The starting design was a nanobody set against an M15 family metallopeptidase from Niabella. All structures and binding effects described here were computed, not measured.

Target: MTDNEVLAIYGSPGNTNNFTQILAPFPLVIAWDKNVLVQKLTCHKKIAQPLLNVLKDLLSTYGKKRLRELHIDYYGGLYNLRKMRGSATRWSRHSWAIAIDLDPERNLLREDHTTARFARSEYKPMIDIFYRHGFVGYGPEQDYDWMHFEIGI

Starting design: QVQLQESGGGLEQPGGSLRLSCATSGVILSESVMGWYRQAPGKQRELVATFFPGGSTAYADFVEGRFTISRDNAKNTVYLQMNGLRPEDTAVYYCHALAYSPSRGRYLRYWGQGTQVTVSS

This is the structural model for those sequences.
């Protein structure tokens, strides 16, 4: 989606009146503090049901044990009001609470498909689940920032 | 192979109605993200409406409740009901699918050829 398409559907960045909380069907590990779990996630109202459906399908496909083994339940953030890296003018998609980061430690910003964990074949079902519910990944689309999934409609 | 075929465009007066259809083949609608986009001459393409596989919908703010996207899985067809048409709705309207390609082993974006909607001023 272009920035203009995002503005047309999701409104202004940082407008918390457009946000809601969802209850994930499994706890997620805070990626920067692995002793901390989160289960309530703040996201844009318009992606709340699609995102919940992603999480439910992840649980039913992998189970809790396999999610942990694959680090799919490692939460890297969702809402964060900030500019895109390297830009003074463009907002990060996290500013609308329409993007989620997973397992940033194994999917660093500049890693491509040769090193990023989520590019491996065992993660294809996870990627397909995101796409099936209207999300896109920067990994499959651009081959960088494989941690990042955002609403793609 | 995936095909999207739009129909139902035409010339209408302000305040009038049109129903656009997108006939699909090679797409499993219940597992695909379907959408309508539009592009006026000299303007960038813009998203109009989305129908998610789970049945939820989203609309651009400029729709202002005038358009309704719907899906008929049995007929493999997606619709855009357009009411309260305005001259600024004049554009080519495109059906769009985000759908799994078995031959490519991944989700791909597919576009129809478009259908012209013209609302007289």
């Amino acid at each position: 989606m272009t920035d203009n398409e995002v503005l047309a559907i999701y409104g202004s960045p940082g407008n918390t009146n457009n946000f809601t909380q969802i209850l994930a069907p499994f706890p997620l590990v805070i990626a920067w503090d692995k002793n901390v779990l989160v289960q309530k996630l703040t996201c844009h109202k318009k992606i709340a049901q699609p995102l919940l459906n992603v999480l439910k399908d992840l649980l039913s496909t992998y189970g809790k044990k396999r999610l942990r083994e694959l680090h799919i339940d490692y939460y890297g953030g969702l809402y964060n009001l900030r500019k895109m890296r390297g830009s003074a003018t463009r907002w990060s998609r996290h500013s609308w609470a329409i993007a989620i980061d997973l397992d940033p430690e194994r999917n660093l910003l500049r890693e491509d498909h040769t090193t990023a964990r989520f590019a491996r074949s065992e993660y294809k079902p996870m990627i397909d689940i995101f796409y099936r519910h209207g999300f896109v990944g920067y990994g499959p689309e651009q081959d960088y920032d494989w941690m990042h999934f955002e609403i793609g409609i | 192979q995936v095909q999207l075929q739009e129909s139902g465009g035409g010339l209408e007066q302000p305040g009038g109605s049109l129903r656009l259809s997108c006939a699909t083949s090679g797409v499993i609608l219940s597992e695909s993200v379907m959408g309508w986009y539009r592009q006026a001459p000299g303007k960038q393409r813009e998203l109009v409406a989305t129908f998610f596989p789970g049945g939820s919908t989203a609309y651009a703010d400029f729709v202002e409740g005038r358009f309704t996207i719907s899906r008929d899985n049995a007929k493999n067809t997606v619709y855009l009901q357009m009411n309260g048409l305005r001259p600024e709705d004049t554009a080519v309207y495109y059906c769009h699918a985000l759908a799994y390609s078995p031959s490519r082993g991944r989700y791909l974006r597919y576009w129809g050829q478009g259908t012209q909607v013209t609302v007289s001023s």

Residues are numbered sequentially along each chain, not by an antibody scheme. The binder's V33 in CDR1 and T50 and F52 in CDR2 together covered target P50, G134, I151 and I153. In CDR3, L98 lay against target Y131 and Y107 against the helical D128, Y131 and R132. The backbone of binder G105 hydrogen-bonded to target K124, and binder R109 to the backbone of target G152. From the framework, R45 formed a salt bridge with target E5, L47 rested on target E5, I9 and I153, and D61 shared a backbone hydrogen bond with target A8.

## Positions 98 and 100

The first variant combined L to V at position 98 with Y to F at position 100, and was predicted to bind more tightly than the start. The shorter V98 only grazed target Y131 and I153, while F100 kept tyrosine's light touch on target D128 but not K124. Binder V33 and F52 also came off target G134. These thinner contacts did not explain the gain, and neither mutation was tested alone. Both were kept, making this the reference, the best design so far.

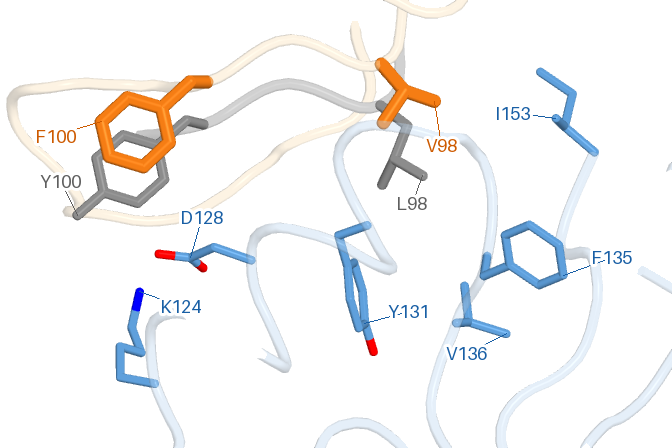
L to V at position 98 and Y to F at position 100, old side chains gray and new orange, with target residues including D128, Y131 and I153 in blue. In every panel, a dashed line is a polar contact in that particular model; the text follows the consensus of the predictions, so the two can differ.

## Phenylalanine at 98

For V to F at position 98, the computed verdict was a greatly impaired binder. Valine had sat lightly beside target Y131 and I153, whereas the variant could not be placed reliably. The rigid ring may have needed more room than leucine or valine.

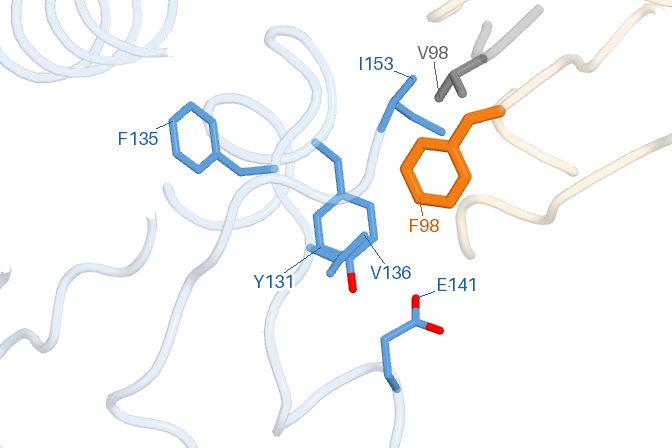
V to F at position 98, with target Y131, F135, V136 and I153.

## Threonine at 56

Predicted binding after S to T at position 56 was much weaker. This CDR2 serine had rested against target Q49. Threonine keeps the hydroxyl but adds a methyl, which may have crowded the site, though no dependable pose emerged to show it.

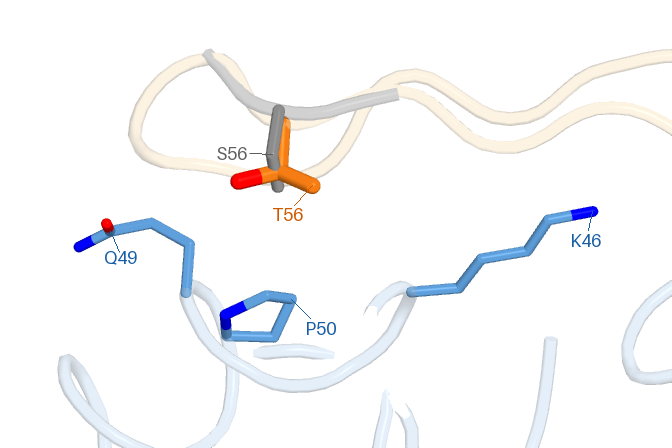
S to T at position 56, overlaid on the reference pose, with target K46, Q49 and P50.

## Positions 98 and 107

The variant with V to L at position 98 and Y to R at position 107 was expected to bind far less strongly. It restored the original leucine and replaced the ring lying on target D128, Y131 and R132 with a flexible, positive side chain. Its placement was uncertain, and the two effects could not be separated.

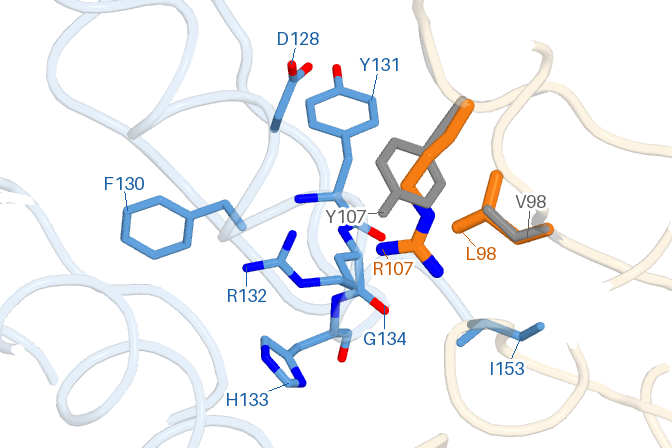
V to L at position 98 and Y to R at position 107, overlaid on the reference pose, with target D128, Y131, R132 and I153.

## Isoleucine at 33

V to I at position 33: a much worse binder in prediction. Valine had nestled against target H133 and I153, and isoleucine gave no trustworthy pose. Both are branched and nonpolar, so the extra carbon may have overfilled a close fit.

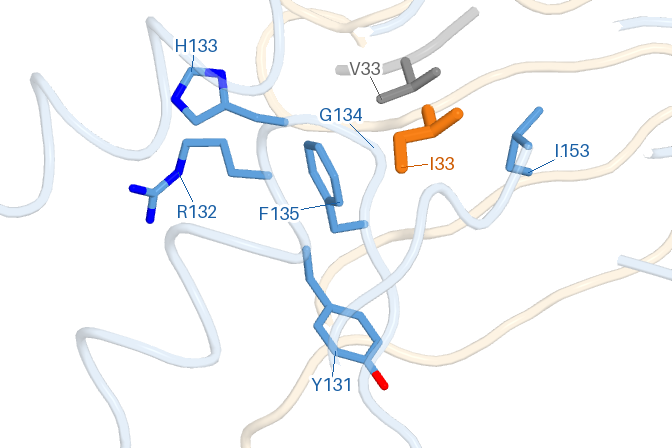
V to I at position 33, with target H133, G134 and I153.

## Methionine at 56

The mutation evaluated was S to M at position 56, and the result was modelled as a far looser binder than the reference. A long nonpolar chain replaced the small hydroxyl-bearing one beside target Q49. Without a reliable complex, bulk was only a possible cause.

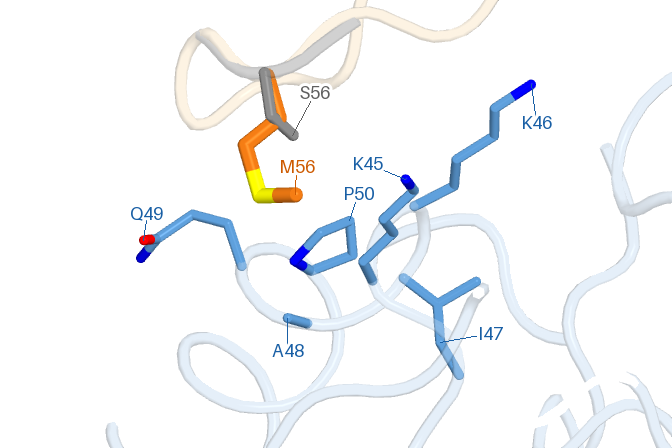
S to M at position 56, overlaid on the reference pose, with target K45 through P50.

## Aspartate at 56

For S to D at position 56, the predicted verdict was severely impaired binding. Aspartate brought a negative charge to the site facing target Q49, and the pose was again unresolved. With three chemically different replacements faring alike, serine's small size seemed the likeliest requirement.

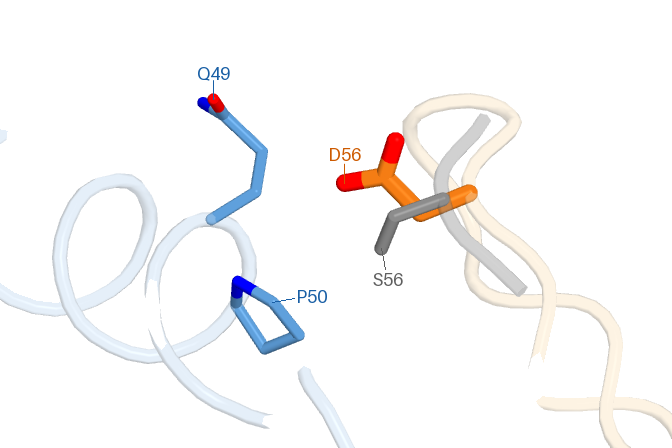
S to D at position 56, with target Q49 and P50.

## Valine at 53

Computed binding after P to V at position 53 was much stronger. Proline in CDR2 had only brushed target R132, but valine settled against both R132 and H133, and binder A58 gained contact with target K46. The branched side chain probably fitted this helix end better, and removing proline may also have let the loop adjust. This variant became the reference.

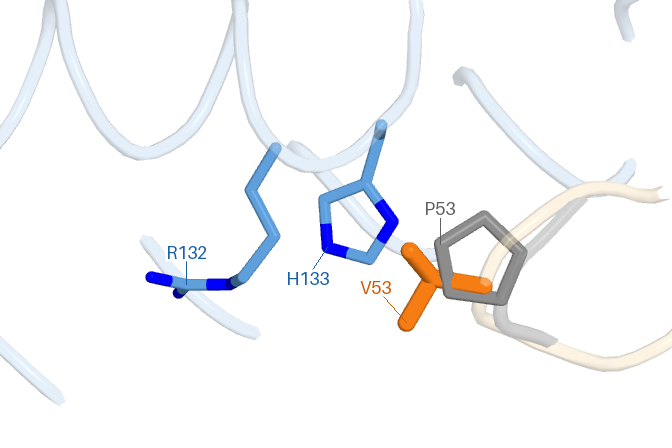
P to V at position 53, with target R132 and H133.

## Glutamine at 109

The R to Q variant at position 109 was predicted to bind less strongly. Arginine's hydrogen bond to the backbone of target G152 gave way to a faint contact. Binder L47 and T50 also lost their packing against target I153, and binder F52 against target I151. Glutamine can donate hydrogen bonds but may have been too short.

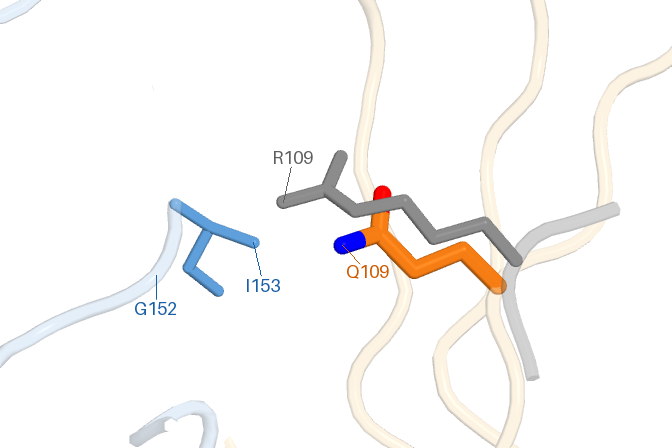
R to Q at position 109, with target G152 and I153.

## Histidine at 109

R to H at position 109: a far worse binder, as modelled. Histidine skimmed target V136, G152 and I153 without making the backbone hydrogen bond. Its compact, mostly neutral ring presumably could not stand in for arginine's long, charged side chain.

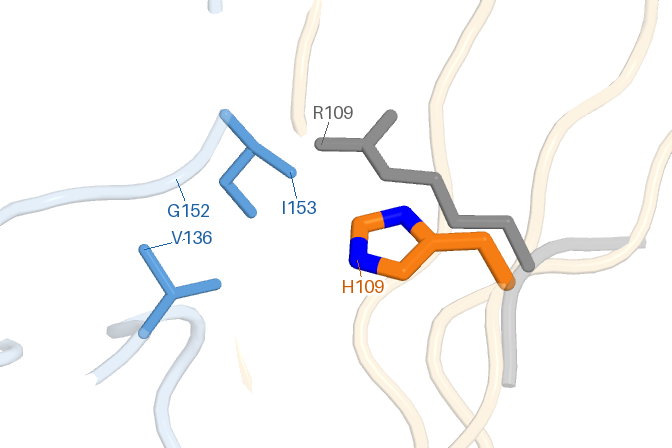
R to H at position 109, with target V136, G152 and I153.

## Methionine at 109

Here the mutation was R to M at position 109, giving a looser predicted binder than the reference. Methionine, long and flexible but lacking a side-chain donor, made only glancing contact with target G152. All three replacements lost the same hydrogen bond, suggesting that it mattered, and arginine stayed.

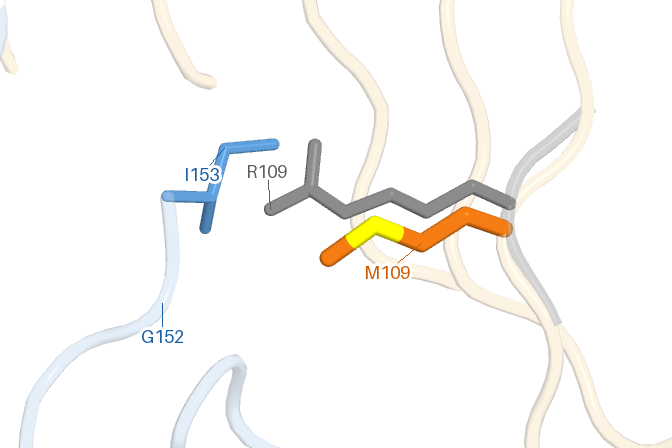
R to M at position 109, with target G152 and I153.

## Leucine at 58

For A to L at position 58, the computed verdict was an improved binder. Alanine in CDR2 had reached only target K46, whereas leucine also lay against target I9 and Y10. Covering these nonpolar helix residues apparently outweighed losing the backbone hydrogen bond between binder D61 and target A8. The mutation was carried into the reference.

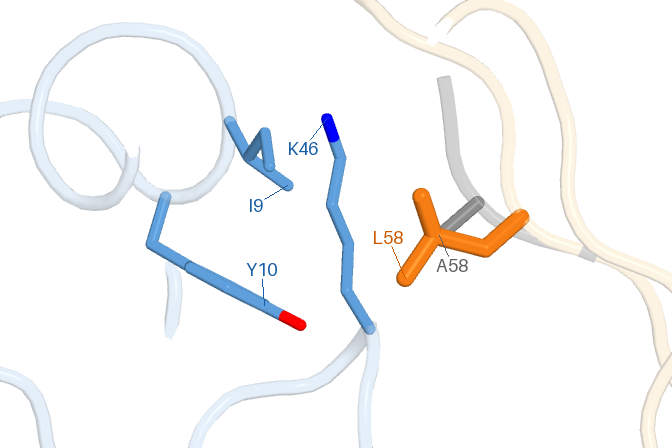
A to L at position 58, with target I9, Y10 and K46.

## Positions 52 and 59

Modelled binding after F to K at position 52 and Y to P at position 59 was much weaker. Binder F52 had covered target P50 and I151, and the backbone of binder Y59 had hydrogen-bonded to target K46. Neither replacement held a consistent contact. The pose shifted, bringing binder V98 onto target I153 but taking binder L47 off target I9 and binder V53 off target R132 and H133. A charge on a nonpolar patch, proline's constrained backbone, or both could have been responsible.

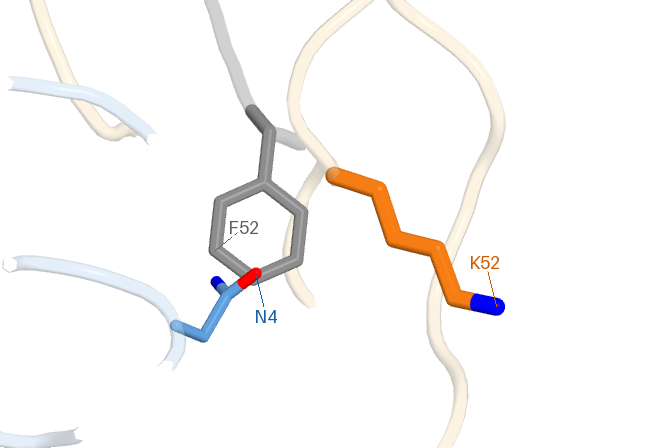
F to K at position 52, with the reference binder overlaid on the new pose and target N4 drawn.

## Positions 31 and 107

The variant with E to W at position 31 and Y to H at position 107 was expected to bind less strongly. In CDR1, glutamate's salt bridge with target R132 became a marginal touch from tryptophan. Histidine kept tyrosine's contacts with target D128, Y131 and R132. Either the lost charge pair or the smaller ring might have contributed.

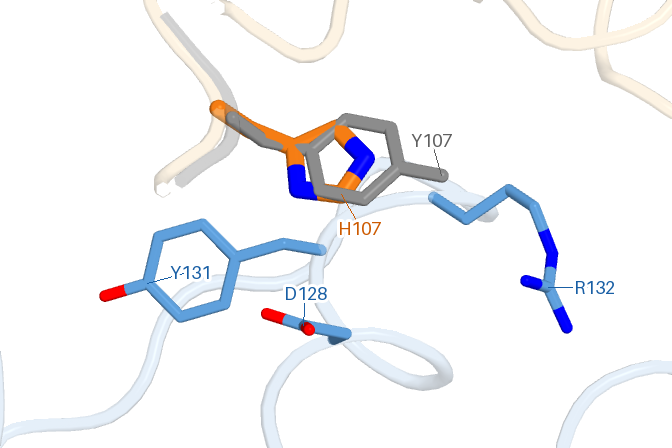
Y to H at position 107, with target D128, Y131 and R132.

## Positions 53 and 107

V to I at position 53 with Y to D at position 107: a much worse predicted binder. No convincing pose was found. Isoleucine may have crowded target R132 and H133, while aspartate removed a ring and may have repelled target D128, but neither was tested alone.

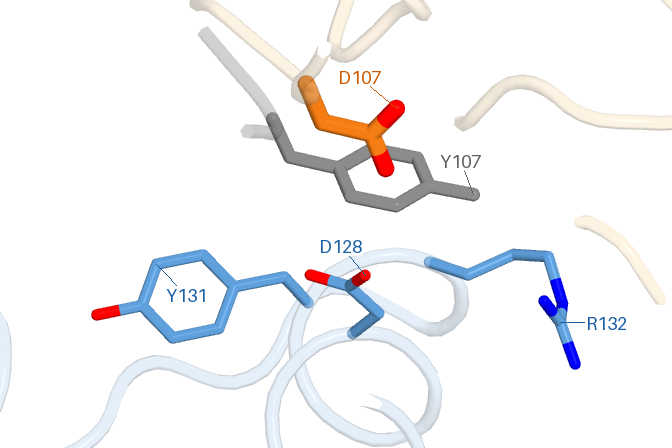
Y to D at position 107, overlaid on the reference pose, with target D128, Y131 and R132.

## The resulting design

The best design carried P to V at position 53, A to L at position 58, L to V at position 98 and Y to F at position 100. It was predicted to bind far better than the start, with a confidently modelled interface.

Final design: QVQLQESGGGLEQPGGSLRLSCATSGVILSESVMGWYRQAPGKQRELVATFFVGGSTLYADFVEGRFTISRDNAKNTVYLQMNGLRPEDTAVYYCHAVAFSPSRGRYLRYWGQGTQVTVSS

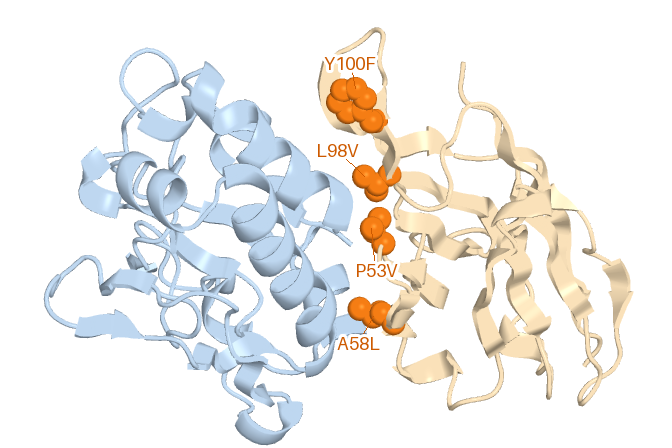
The whole final complex, target pale blue and binder pale orange, with side chains that differ from the start as orange spheres.

The predictions favored well-fitted nonpolar side chains in the binder's CDR2: valine at 53 against target R132 and H133, leucine at 58 against target I9, Y10 and K46, and the retained phenylalanine at 52 over target P50 and I151. They also favored arginine at 109 for its hydrogen bond to target G152. The best design kept binder Y107 across target D128, Y131 and R132, salt bridges from binder E31 and D61 to target R132 and K46 respectively, and backbone hydrogen bonds from binder Y59 and G105. Binder V98 and F100 were supported as a pair.

The predictions argued against anything larger than serine at 56 or valine at 33, a ring at 98, and giving up arginine at 109. Tryptophan at 31, lysine at 52, isoleucine at 53, proline at 59 and replacements for Y107 also looked best avoided, though each was tried only alongside another mutation.